An aspartate on a helix of the target, a DUF503 domain-containing protein, lay where the two halves of the binding site met: a polar, charged helical face and a neighboring strand with backbone available for hydrogen bonding. A minibinder of 94 residues covered both. All structures and binding outcomes described here were computed, and none was measured experimentally.

Target sequence: MPIGKLTIELSIPHAQSLKDRRQVVRSLKDKLRHAFNASVAEMNEGGTLWNQATLCVAVISSSTQSVAQHLESIDKAASRIASTLSAEIADSYAEILSD

Starting binder sequence: SIQILKAMAVKIAKLQKLGVSKKDALAIIEEAIEEAKKIQIERGQYNPKEGPFPYNLRLFREIVKEKARKYGYEPTDDIVSAFTVLGILAAAMQ

This is the structural model for those sequences.
């Protein structure tokens, strides 16, 4: 059973507080979960500056082709969603975790 | 694995339907992966002694656009997306 991992390095250049950051991160996480039925977690949230965040997305599918397609689709959607939140994705990393 | 190879063949076939010859698609993906690895090592985003290649999608898409243009192809969203998925699959073979 193939598993895909997408790491998202989020930039929130207009955040002026931890509250601003939490709103952006929560919204992105919720929208990705809803759109893709994916597991989404924030990494290292306790020591993070308010203008950046790291998210990890995991997907499981019946085929490696579907996993690879989902990772690419999620990454493109994450860019679009981040833009609507006045944020951007600085980098993202995709990996297929073989079964 | 055989499933990764099958998935790669499907994406190469999709690129052919989009007008990219099989020979060029293979050359473009090989060159793009090699350049991405070099840049990611230079940036500290990839250490081959510490694990598998963590495929930087933003970087890869820009490299693919550049390589496609050099081979005479317009890097439409469909072409770039197909190459990106092919690159994710190729990284999983390593």
């Amino acid at each position: 059973m193939p598993i895909g991992k997408l790491t998202i390095e989020l930039s929130i250049p207009h955040a002026q507080s931890l509250k601003d950051r939490r709103q952006v991160v929560r919204s992105l996480k919720d929208k990705l979960r809803h759109a893709f039925n994916a597991s989404v977690a924030e990494m290292n949230e306790g020591g993070t500056l308010w203008n950046q965040a790291t998210l990890c997305v995991a997907v499981i599918s019946s085929s490696t082709q579907s996993v690879a397609q989902h990772l690419e689709s999620i990454d493109k959607a994450a860019s679009r969603i981040a833009s609507t939140l006045s944020a951007e994705i600085a980098d993202s990393y995709a990996e297929i975790l073989s079964d | 694995s055989i499933q990764i190879l099958k998935a790669m063949a499907v994406k190469i076939a999709k690129l052919q339907k989009l007008g990219v010859s099989k020979k060029d698609a293979l050359a473009i993906i090989e060159e793009a992966i090699e350049e991405a690895k070099k840049i990611q090592i230079e940036r500290g985003q990839y250490n081959p002694k510490e694990g598998p290649f963590p495929y930087n999608l933003r970087l890869f898409r820009e490299i693919v656009k550049e390589k496609a243009r050099k081979y005479g192809y317009e890097p439409t969203d469909d072409i770039v997306s197909a190459f990106t998925v092919l690159g994710i699959l190729a990284a999983a073979m390593q």

That aspartate, target D75, met L57, R58 and R61 of binder helix 3. The binder loop preceding this helix ran along the target strand, while helices 1 and 4 rested against the target helix, with helix 4 also reaching target I96. Each mutant was built on and compared with the best design so far, called the baseline. Substitutions always refer to the binder.

The first mutant combined Y55Q, L57E and A92K. Y55 and L57 had made backbone hydrogen bonds to target A94 and S92, respectively; L57 also lay against target D75 and A94, and A92 against target I96. The mutant ranked far worse, and no reliable binding arrangement emerged. A carboxylate beside target D75 was a plausible cause, although the substitutions were not tested separately.

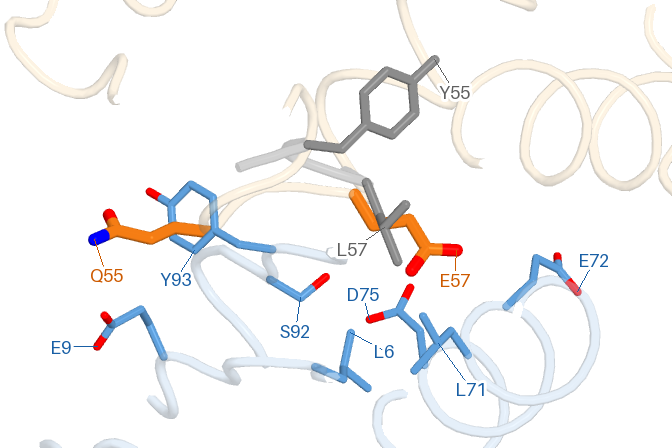
L57E and Y55Q are overlaid on the baseline pose near target D75, S92 and Y93, with old side chains gray, new ones orange and target residues blue. These views use one predicted model apiece and draw its polar contacts as dashes; the text follows the consensus of the predictions, so the two can differ.

R58S was paired with L89V. R58 had formed a salt bridge with target D75 and hydrogen bonds to target S79, S92 and the I89 backbone, while L89 touched target T64 and A68. The pair was predicted to be neutral, and the baseline was kept. Serine only grazed target S92, and valine retained target T64. The contacts did not explain why losing the arginine network cost so little.

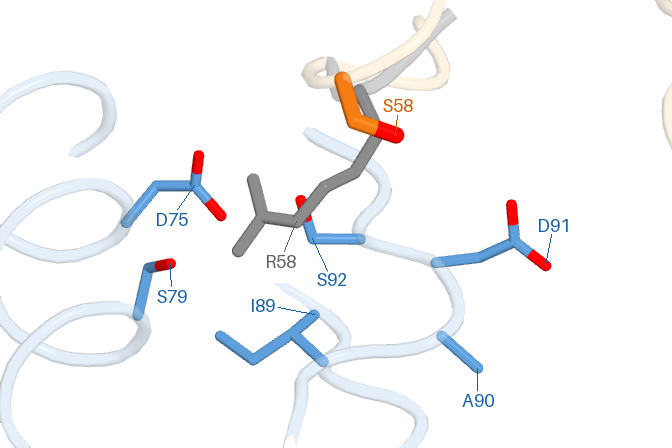
R58S is shown with target D75, S79 and S92.

P54V altered a loop proline that rested on target Y93, and L57E accompanied it at the leucine beside target D75. Together they were predicted to be strongly deleterious. The binder could not be placed with confidence, which cast suspicion on the recurring glutamate.

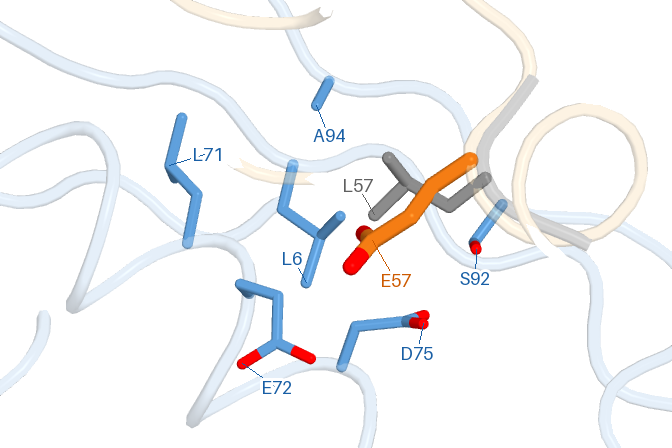
L57E is superimposed on the baseline pose beside target L71, D75 and A94.

The same proline and leucine were next changed by P54I and L57E. This mutant also ranked far worse and gave no dependable complex. Although never tested alone, L57E was common to all three such results, suggesting that a partly buried negative charge was poorly tolerated near target D75.

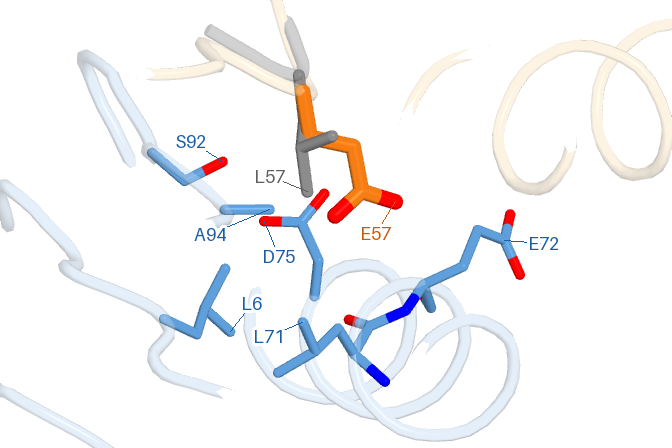
L57E is laid onto the baseline pose near target E72, D75 and S92.

V10L, L57K and R58H changed a helix 1 valine that brushed target Q65, along with the leucine and arginine at target D75. The combination was expected to reduce affinity. L10 settled against target Q65 and K57 formed a salt bridge with target D75, but H58 kept only a contact with target I89. The new ion pair apparently did not repay the loss of leucine packing and arginine bonds.

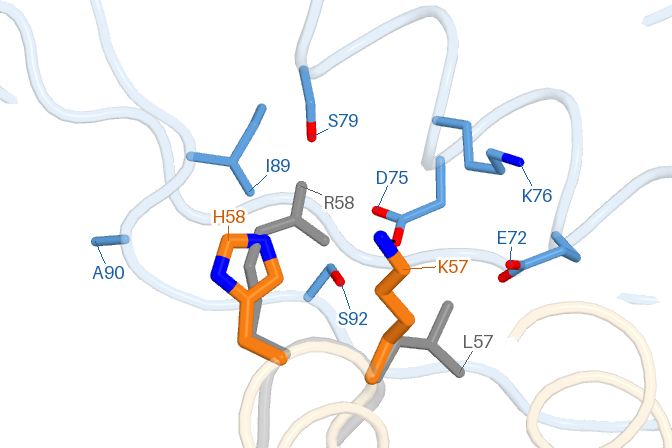
R58H and L57K appear with target D75, S79 and I89.

Another mutant carried Q3L, V85K and A92T. Q3 had scarcely reached target T64, V85 lay against target A68, Q69 and E72, and A92 met target I96. It ranked about level with the baseline and was set aside. K85 gained a salt bridge to target E72 while binder R61 lost its own, so one ion pair may simply have replaced another.

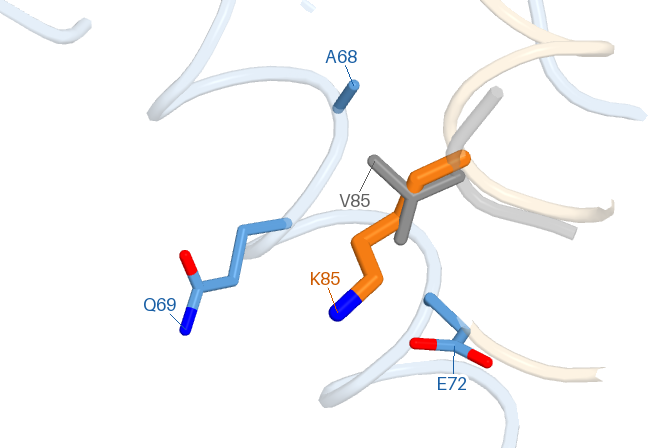
V85K is shown against target A68, Q69 and E72.

R58E reversed the charge paired with target D75, and A92I enlarged the residue touching target I96. The result ranked worse. I92 preserved its contact, whereas E58 lost the arginine's bonds and sat close to target D75, making repulsion between the acids a likely contributor.

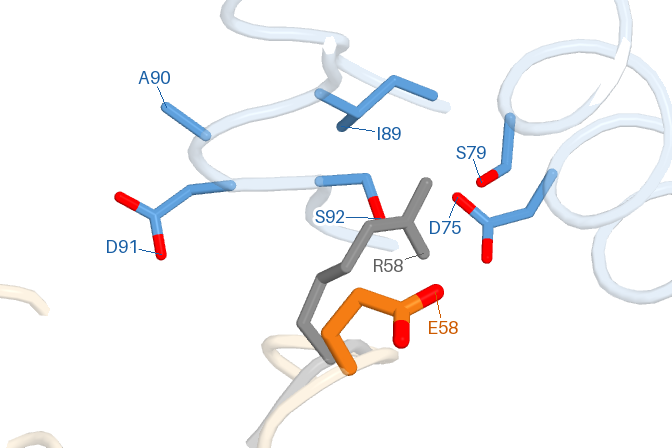
R58E appears beside target D75, S79 and D91.

L57V and R58K made conservative changes at target D75, while V85F replaced the valine on target A68, Q69 and E72. The set was predicted to be deleterious. V57 kept the leucine's partners, but K58 no longer bridged to target D75, and F85 exchanged target E72 for Q65. Conserving a charge evidently did not guarantee conserving its interactions.

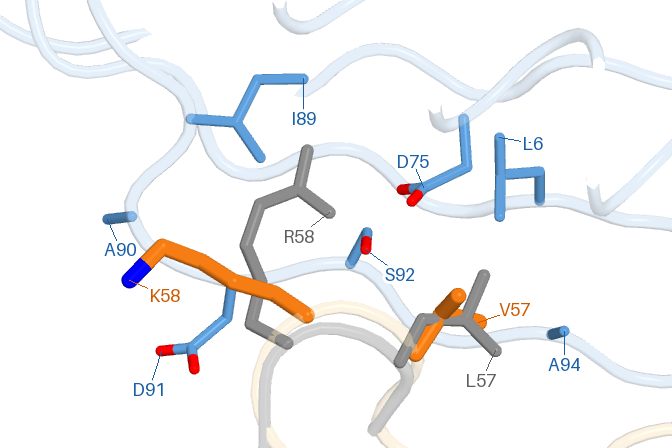
R58K and L57V are shown among target D75, I89, S92 and A94.

V85Q and A92F altered helix 4 at that same valine and at the alanine on target I96. This mutant ranked better and became the baseline. Q85 still touched target A68 and Q69 and now hydrogen-bonded to target E72, while F92 extended across target I96, S98 and D99. Binder S1 also gained a hydrogen bond to target D99. An amide suited to the polar helix and a ring covering more surface could each have helped.

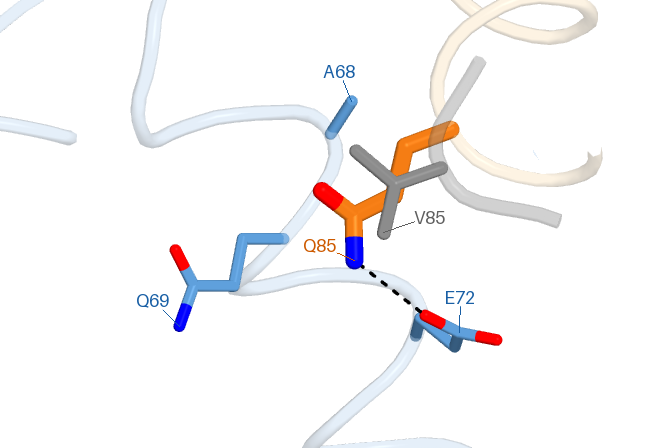
V85Q is shown facing target A68, Q69 and E72.

On this baseline, A7Q, R58L and F92Q replaced the alanine on target T64 and Q65, the arginine at target D75, and the newly installed ring. They were expected to reduce affinity greatly. Q7 bonded to the backbone of target Q65 and Q92 to target S98, but L58 touched only target D91, and binder S1 released target D99. The added hydrogen bonds probably could not offset the combined losses.

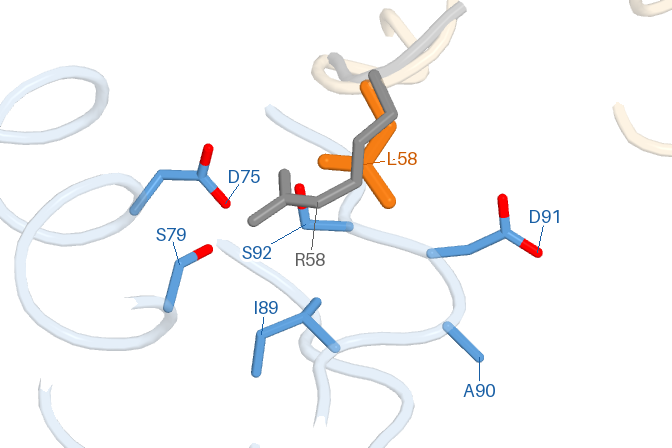
R58L appears with target D75, D91 and S92.

S1D and R58K changed the serine bonded to target D99 and the arginine bonded to target D75, S79 and S92. The mutant ranked far worse. D1 had no lasting contact, perhaps because target D99 repelled it, and K58 merely skimmed the target strand without forming a salt bridge.

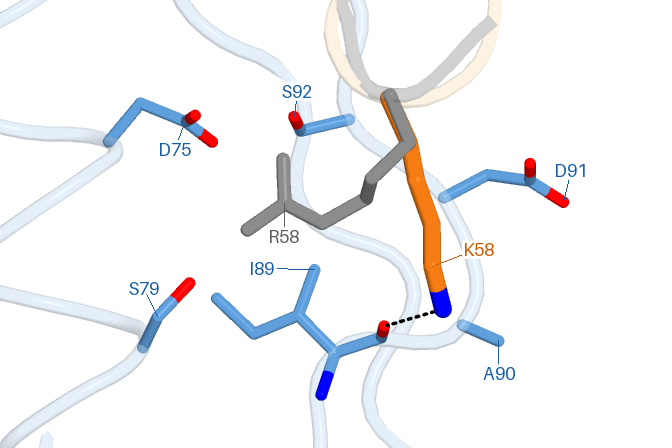
R58K is shown near target D75, I89, A90 and S92.

R61K replaced the arginine bridging target E72 and D75, and F92I replaced the ring spanning target I96, S98 and D99. The pair was predicted to be deleterious. K61 held target E72 but lost D75 and approached the positive target K76; I92 reached only target I96. Either the less favorable charge placement or the smaller packing surface could have been responsible.

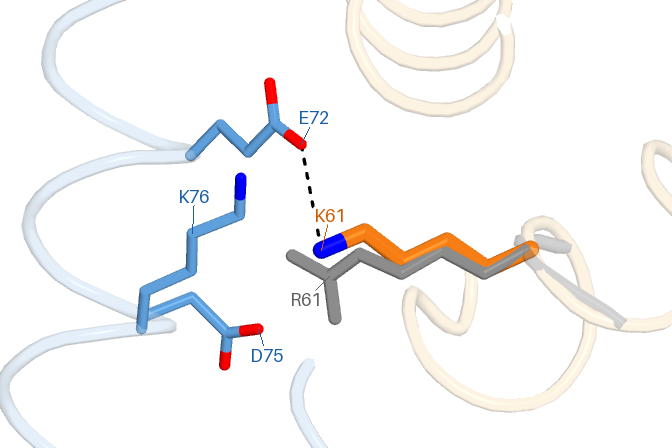
R61K appears among target E72, D75 and K76.

I4L, N56M and S81W came next. I4 had touched target T64 and D99, N56 had hydrogen-bonded to target D91, and S81 to target E72 and K76. A large reduction in affinity was expected. L4 made little contact, and M56 and W81 lay against their predecessors' partners without bonding to them. Covering charged groups without replacing their hydrogen bonds was probably costly.

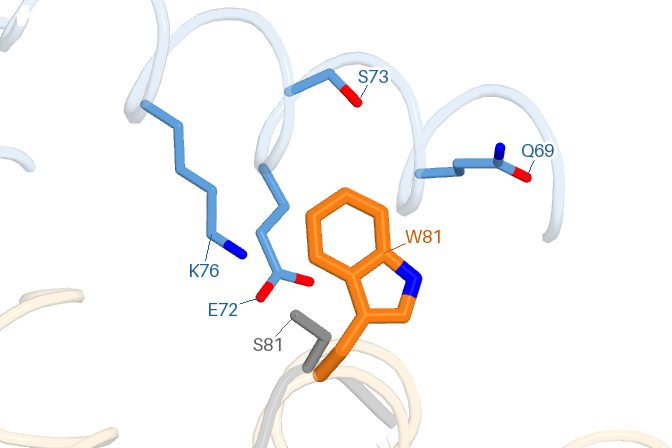
S81W is shown with target Q69, E72, S73 and K76.

Q45E, Q85F and F92A changed the glutamines bonded to target Y93 and E72 and restored the original alanine at target I96. This combination ranked far worse. E45 maintained its contacts, but F85 could not hydrogen-bond to target E72, and A92 fell short of target S98 and D99. Undoing both earlier helix 4 changes seemed the likeliest explanation.

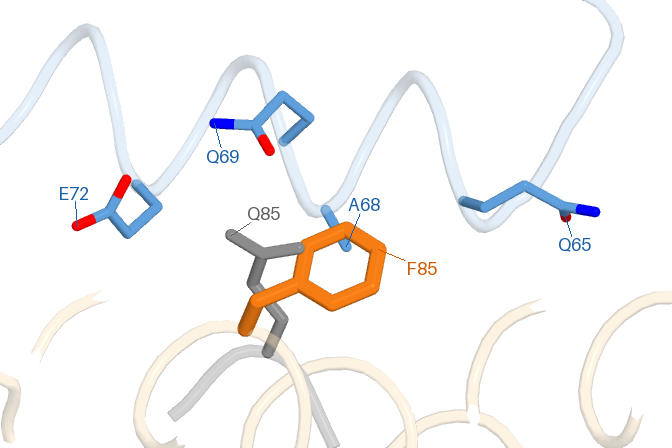
Q85F appears against target Q65, A68, Q69 and E72.

S1T and R58W put bulkier residues in place of the serine at target D99 and the arginine at target D75. They were predicted to be strongly deleterious. W58 hydrogen-bonded to target D75 and S92 but supplied no charge, and T1 hardly reached target D99. Every mutant of this baseline so far had lost the bond from binder S1, so that loss may have contributed too.

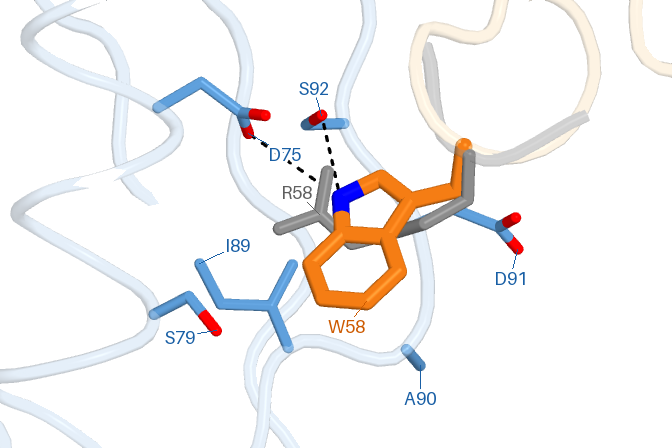
R58W is shown beside target D75, S79, I89 and S92.

I4T, Y55L and S81D altered the isoleucine on target T64 and D99, the tyrosine whose backbone paired with target A94, and the serine bonded to target E72 and K76. The set was expected to enhance affinity greatly, and all three were carried forward. T4 hydrogen-bonded to target D99, L55 preserved the backbone pairing, and D81 formed a salt bridge with target K76. The new polar interactions plausibly outweighed the proximity of D81 to target E72, although no single substitution could be credited.

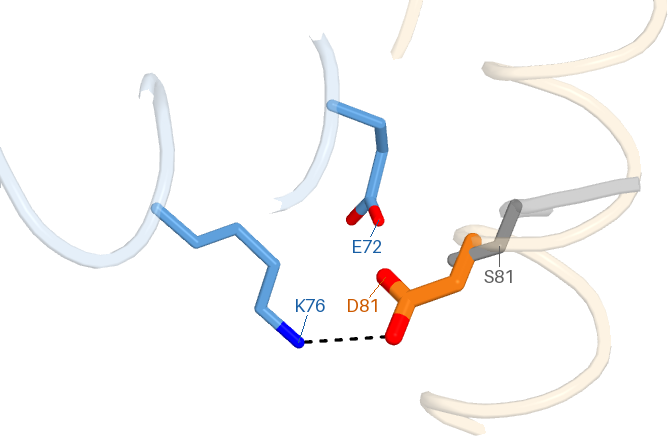
S81D appears with target E72 and K76.

K11I and R61G then removed a lysine resting on target Q65 and the arginine bridging target E72 and D75. The ranking was essentially unchanged, and the baseline stood. Neither new residue kept a stable contact with the target, suggesting that the original interactions contributed little net benefit in this background.

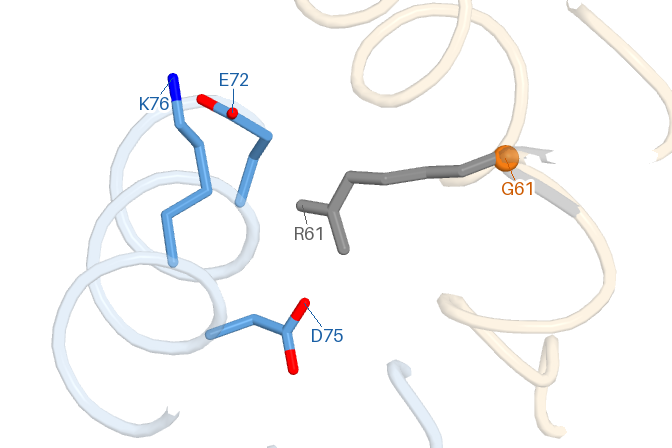
R61G is shown near target E72, D75 and K76.

A7S and R58V replaced the alanine on target T64 and Q65 and the arginine bonded to target D75, S79 and S92. The pair was predicted to be neutral and was not retained. S7 added a hydrogen bond to the backbone of target Q65, while V58 touched only target D91. Compensation was possible, but the earlier R58S mutant also suggested that the arginine was less essential than its contacts implied.

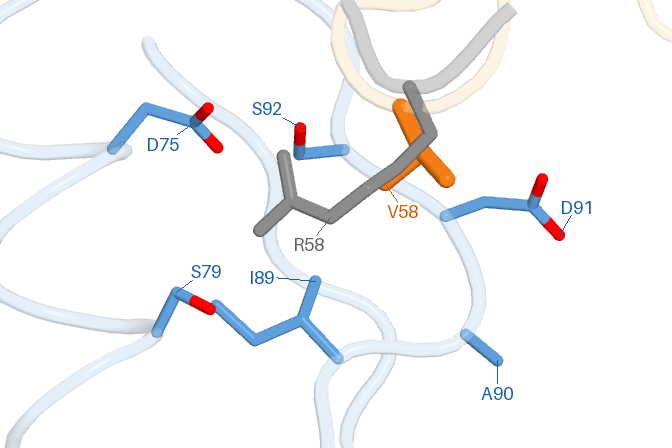
R58V appears beside target D75, S79, D91 and S92.

The best design overall carried I4T, Y55L, S81D, V85Q and A92F. It ranked far better than the starting binder, and its interface was predicted with confidence.

Final binder sequence: SIQTLKAMAVKIAKLQKLGVSKKDALAIIEEAIEEAKKIQIERGQYNPKEGPFPLNLRLFREIVKEKARKYGYEPTDDIVDAFTQLGILAAFMQ

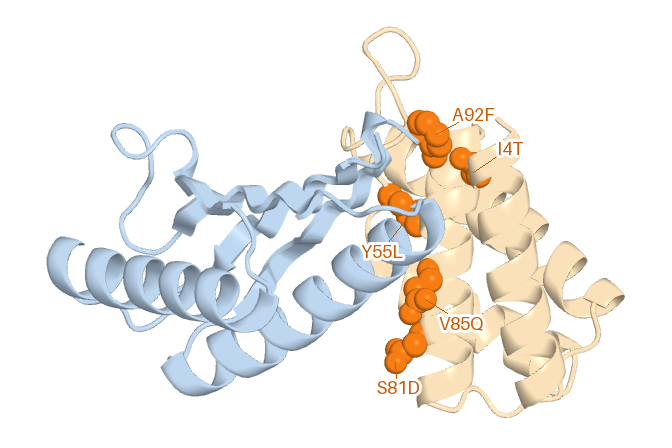
The whole final complex is shown with the target pale blue, the binder pale orange and the side chains that differ from the start as orange spheres.

Taken together, the predictions favored a binder that paired its backbone with the target strand at positions 55 and 57, with leucine at 57 against target D75 and A94. Binder I88 and L89 supplied neighboring nonpolar packing, although I88 was never varied. Along the target helix, the preferred design offered polar partners: glutamine at 85 for target E72 and aspartate at 81 for target K76. At the end of the strand, it placed phenylalanine at 92 over target I96, with small hydroxyl side chains at 1 and 4 bonded to target D99. Arginine fitted at 58 and 61, yet mutants with serine or valine at 58, or glycine at 61, held their rank.

The predictions argued most consistently against glutamate at 57. They also disfavored mutants with glutamate, lysine, histidine, leucine or tryptophan at 58, aromatic rings at 81 or 85, or replacements for S1 and F92. Because every mutant carried several substitutions, these preferences were inferences from combinations.